Side-chain substitutions in a minibinder against a Bacteroidota cyclic nucleotide-binding domain-containing protein

Target sequence: MLEQVQYERFISLMPKDISISFKEAVKEKARFIVLKKGETLFDEHSKNNKAYYILKGSCVRYIITPSGDEKAIFFHTEDFLPIIGNVYVRSQNSSVSYLIKANENTEVLEIDLSIQEPIKTDTVYIQFAMQNALSFFSIQNQIQNHLIGLSKEDFSRWLMKEYSFIFQRFHSKDIASFMGVTPTWLSLLKRKLAKKQSP

Starting binder, 88 residues: MSNFFRIIYGEFADELAGLLEDVAEDHSSPEVQEAVEELMEAIEAAQEVLDDDDDDDDDDDDDDIIQALRELIQKLLQRLMDILKRER

The site centers on a helical stretch of the target running from about T123 to I148, flanked by strand residues R61, I63 and I73 and by nearby loops. The binder meets it mainly with helices 1 and 3. Nothing here is measured: the structures and all effects on binding come from computation. Every substitution is in the binder, and each trial is compared with the parent, the best design up to that point.

Trial 1 makes M1E and L77R, and predicted affinity falls far below the parent's. The variant has no reliable pose. In the parent, N-terminal M1 rests on target L147, and L77 in helix 3 rests on target L134. Both substitutions put a charge into a hydrophobic contact, so either could be responsible.

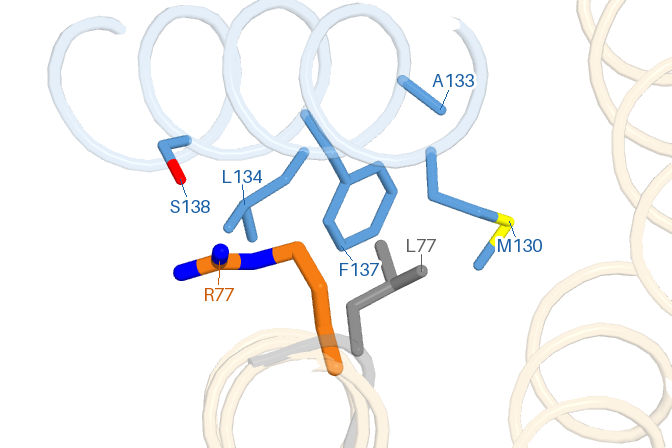
L77R, overlaid on the parent's pose near target M130, L134 and F137, with the old side chain gray, the new one orange and target residues blue. Only one of the repeated predictions is pictured each time, with dashes for its possible hydrogen bonds; the text counts only contacts that most of the models share.

Trial 2 makes F4Y and E15N, both in helix 1, and the computed result is tighter binding. Y4 keeps the phenylalanine's contacts with target I63 and I73 and also reaches K71. N15 settles against target N86, which E15 only grazes. A hydroxyl at one position and a shorter, neutral amide at the other may both suit these partly polar surroundings. The pair carries forward.

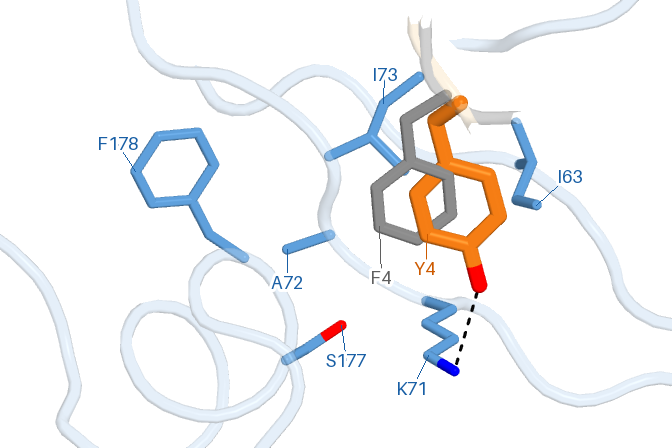
F4Y beside target I63, K71 and I73.

Trial 3 makes G10S and L84V, and the complex is likely tighter than the parent's. Position 10 in helix 1 has no lasting target contact either way. In helix 3, L84 brushes target I126, Q127 and M130, while V84 brushes only Q127. These contacts do not explain the gain, but both substitutions join the parent.

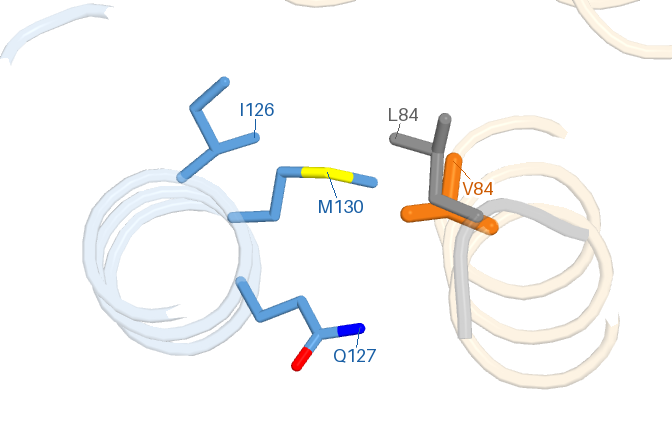
L84V near target I126, Q127 and M130.

Trial 4 makes L80W and M81Y, and the predicted outlook for binding is strongly negative. No dependable pose emerges. In the parent, both helix 3 residues lie against target M130, and M81 also meets Q131 and L134. Two bulky, rigid rings probably overfill a space that aliphatic chains fit.

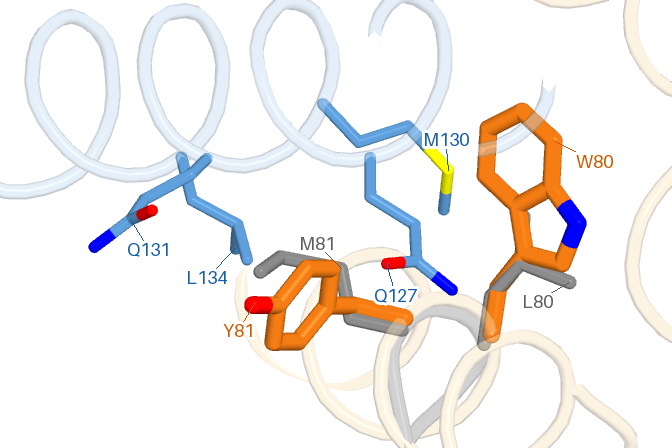
L80W and M81Y by target Q127, M130, Q131 and L134.

Trial 5 makes D63I and R70Q in helix 3, with a predicted gain of affinity. Binder D63 has no stable partner, whereas the isoleucine packs against target I148. Q70 keeps the arginine's packing on target F137 and N141 and a hydrogen bond to N141, but gives up Q144 and N145. The new hydrophobic contact is a plausible source of the gain, though it is not tested alone. Both are retained.

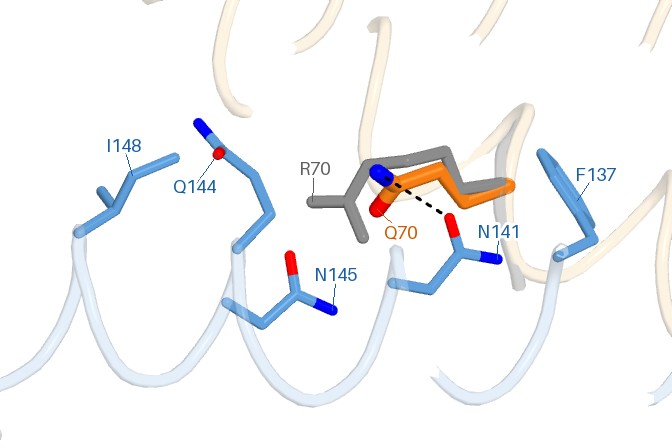
R70Q among target F137, N141, Q144 and N145.

Trial 6 makes D22V and V84L, and this binder is expected to hold the target more loosely. V22 in helix 1 packs against target Y88 and K120, which D22 hardly reaches. Position 84 now meets target M130 with either side chain, and the backbone hydrogen bond between binder M81 and target Q127 disappears. The added packing evidently does not offset whatever the pair costs.

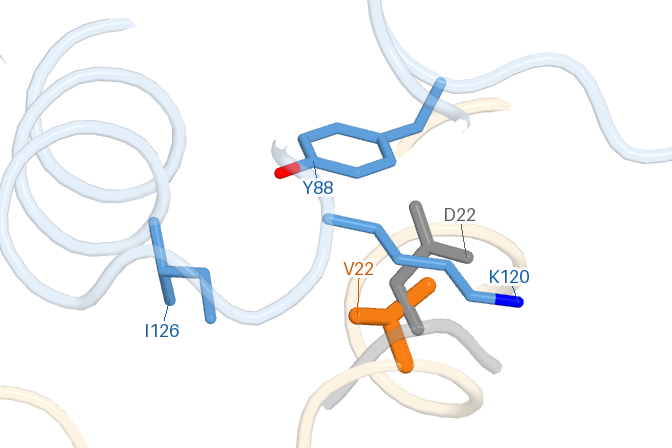
D22V near target Y88, K120 and I126.

Trial 7 makes I8L and F12L in helix 1, and modelled affinity is far lower than the parent's. L8 loses the isoleucine's contact with target F136 and picks up R61 and F74. L12 still meets target F136 and F137 but no longer reaches A133. Leucine may fill this aromatic patch less well than a phenyl ring, although the trial cannot separate the two changes.

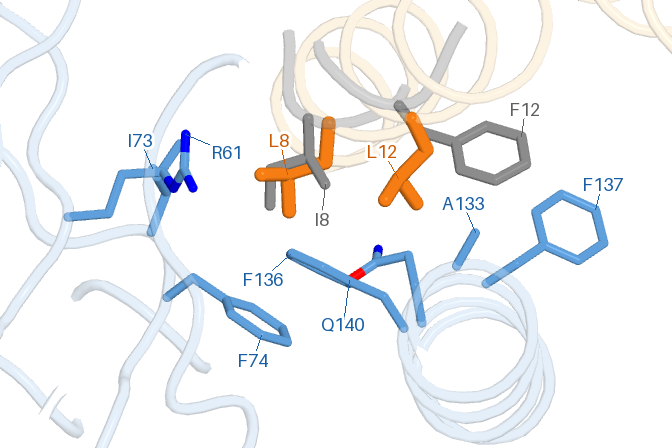
I8L and F12L against target F74, A133, F136 and F137.

Trial 8 makes R6I and N15M in helix 1, and binding is computed to be much weaker. Position 6 stays clear of the target. N15 lies lightly along the target's G85–Y88 loop, whereas M15 packs on A133 instead. Binder I7 also loses target I63, and Q74 its hydrogen bond to target N141. A long nonpolar chain at 15 may unsettle the fit, or R6 may matter to the binder itself.

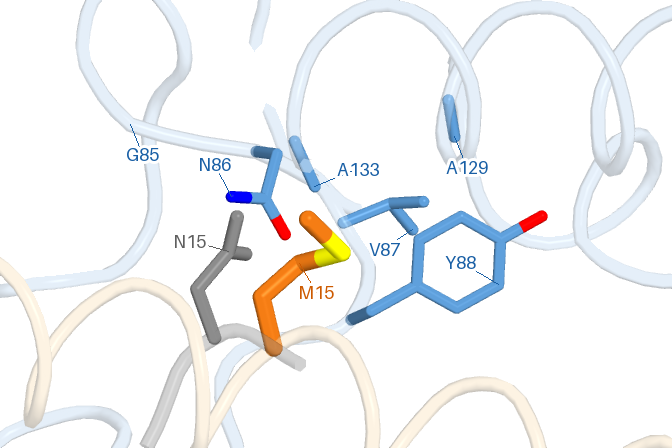
N15M between the target's G85–Y88 loop and A133.

Trial 9 makes E11V and N15S, and the predicted complex is far looser than the parent's. E11 in helix 1 forms a salt bridge with target R61 and a hydrogen bond with Y98. Valine can make neither and only packs against Y98. S15 keeps just a glancing contact with target Y88. Losing the carboxylate's two polar interactions is the likelier cause.

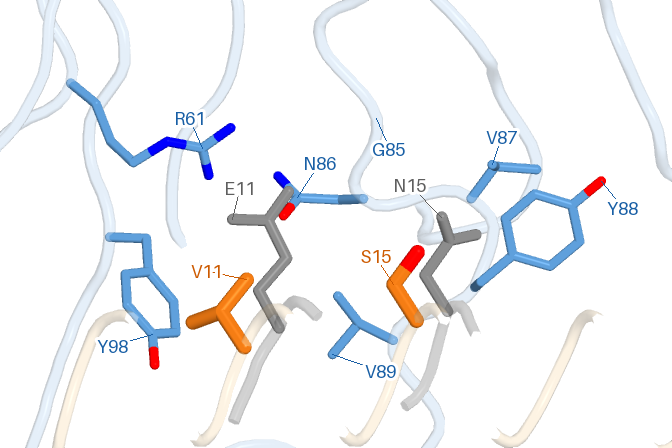
E11V and N15S near target R61, N86, Y88 and Y98.

Trial 10 makes I8L and Y9W, and the modelled outlook for binding is sharply negative. L8 trades target I73 and F136 for R61 and F74. W9 packs against target F137, as Y9 does. The larger ring gains no new partner and may fit poorly, but the contacts leave the size of the loss unexplained.

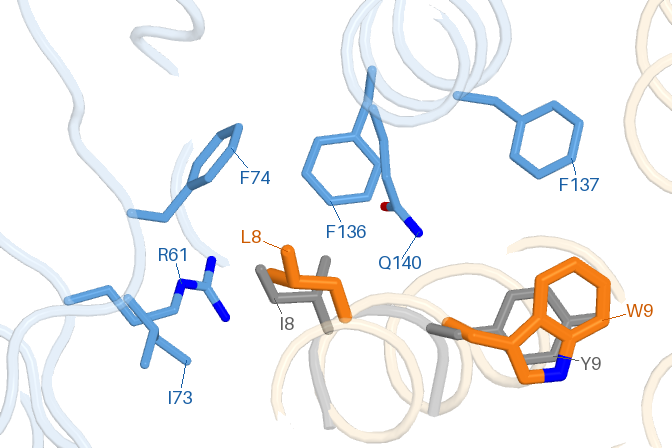
I8L and Y9W near target R61, F74, F136 and F137.

Trial 11 makes M1N and E11D, with a large predicted loss of affinity. N1 abandons the methionine's packing on target Q144 and I148. D11 keeps the salt bridge to target R61 but, one carbon shorter, loses both its hydrogen bond and its packing with Y98. Together with trial 9, this suggests that position 11 needs reach as well as charge, though M1N may share the blame.

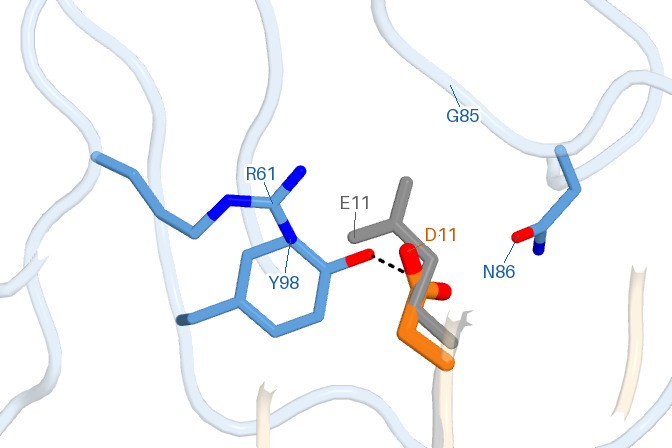
E11D beside target R61 and Y98.

Trial 12 makes Q78K and V84L in helix 3, and the variant is expected to bind more loosely. K78 loses the glutamine's faint contact with target L134, while L84 meets target M130 just as V84 does. The contacts explain little. Still, valine comes out ahead of leucine at 84 in trials 3, 6 and 12, each with a different accompanying change, which suggests a preference for the smaller residue.

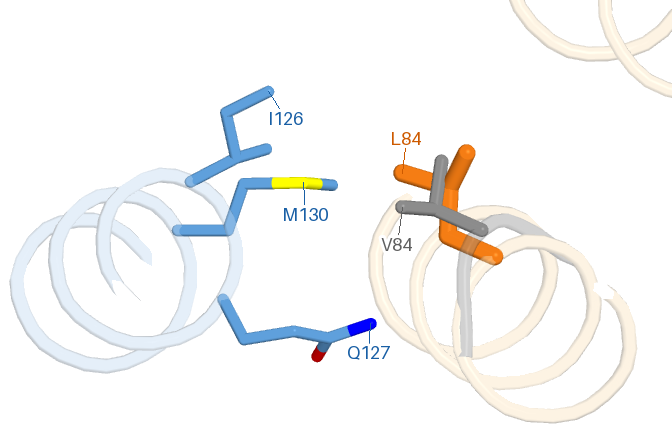
V84L near target I126, Q127 and M130.

Trial 13 makes Y9Q and L19A in helix 1, and predicted affinity drops steeply. The variant cannot be placed on the target with confidence. In the parent, Y9 covers target F137 and L19 rests on A129. Removing a ring and most of a leucine probably strips too much nonpolar surface from this helix.

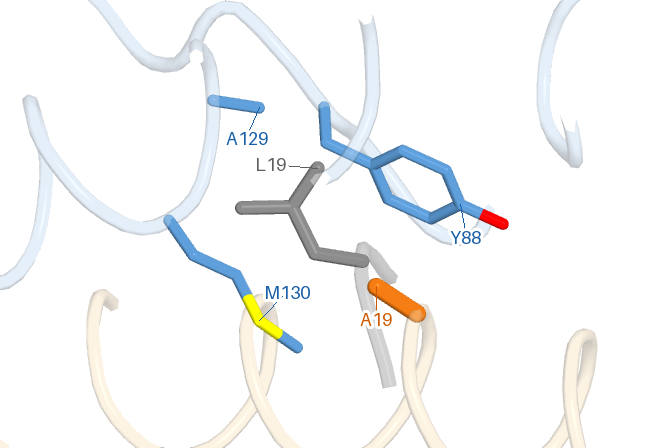
L19A near target Y88, A129 and M130.

Trial 14 makes H27F and Q74I, and binding is computed to be tighter. H27, in a binder loop, has no persistent contact, whereas F27 packs against target I126. I74 in helix 3 gives up the glutamine's hydrogen bonds to target S138 and N141 but keeps its packing on L134, F137 and S138. Both changes offer nonpolar surface to nonpolar target residues, which may outweigh the lost bonds. This variant becomes the parent.

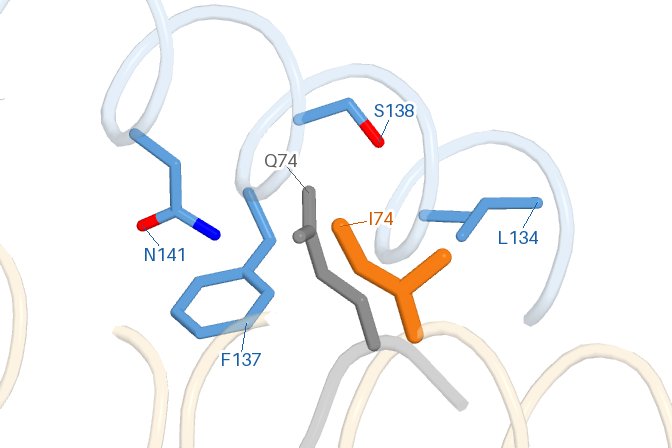
Q74I against target L134, F137, S138 and N141.

Trial 15 makes Y9N and F12L, and the complex is likely far looser than the parent's. N9 exchanges packing on target F137 for a hydrogen bond to Q144. L12 again loses target A133, this time gaining Q140, and binder I8 slips off target F136. The new polar contact appears to be a poor replacement for two aromatic rings.

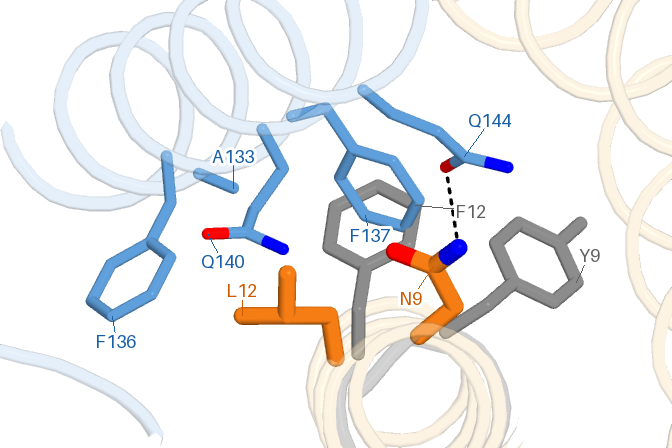
Y9N and F12L near target A133, F136, F137 and Q144.

Trial 16 makes I8L and D26N in helix 1, and the predicted outlook for binding is about neutral. L8 shifts toward target R61 and F74 as before. N26 keeps the aspartate's contact with target T121 and adds a hydrogen bond to the K120 backbone, while binder F27 loses target I126. Unless D26N masks a cost, I8L is tolerated, which points to F12L and Y9W as the main problems in trials 7 and 10. The parent stays unchanged.

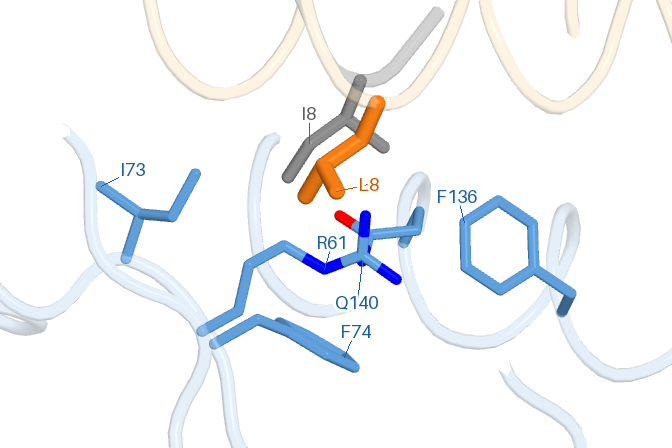
I8L among target R61, I73, F74, F136 and Q140.

The best design is the trial 14 variant, carrying F4Y, G10S, E15N, H27F, D63I, R70Q, Q74I and L84V. It has a confidently modelled interface and is predicted to bind far better than the starting binder.

Its sequence: MSNYFRIIYSEFADNLAGLLEDVAEDFSSPEVQEAVEELMEAIEAAQEVLDDDDDDDDDDDDIDIIQALQELIIKLLQRLMDIVKRER

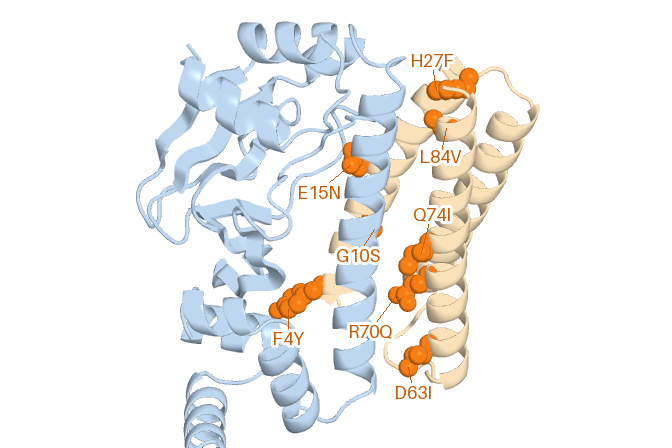
The whole final complex, with the target pale blue, the binder pale orange and side chains that differ from the start as orange spheres.

The predictions favor a binder that covers the target's M130, A133, L134, F136 and F137 with closely fitted, largely nonpolar side chains. In helix 1, that means tyrosine at 9, phenylalanine at 12 and leucine at 19, with isoleucine or probably leucine at 8. In helix 3, it means aliphatic residues at 74, 77, 80 and 81, and valine at 84. Further hydrophobic contacts at the edges accompany predicted gains: binder F27 on target I126, and binder I63 on target I148, where binder M1 also packs.

At the polar margins, the predictions favor glutamate at 11, long enough to reach both target R61 and Y98, asparagine at 15 along the target's N86–Y88 loop, and glutamine at 70 against target N141. Tyrosine at 4 suits the target's I63–I73 strand surface. The changes to avoid are a charge at 77, polar residues at 1, bulky rings at 80 and 81, replacement of Y9 or F12, trimming of L19, and a shorter or uncharged residue at 11. Because every substitution comes paired with another, each single-position preference remains an inference.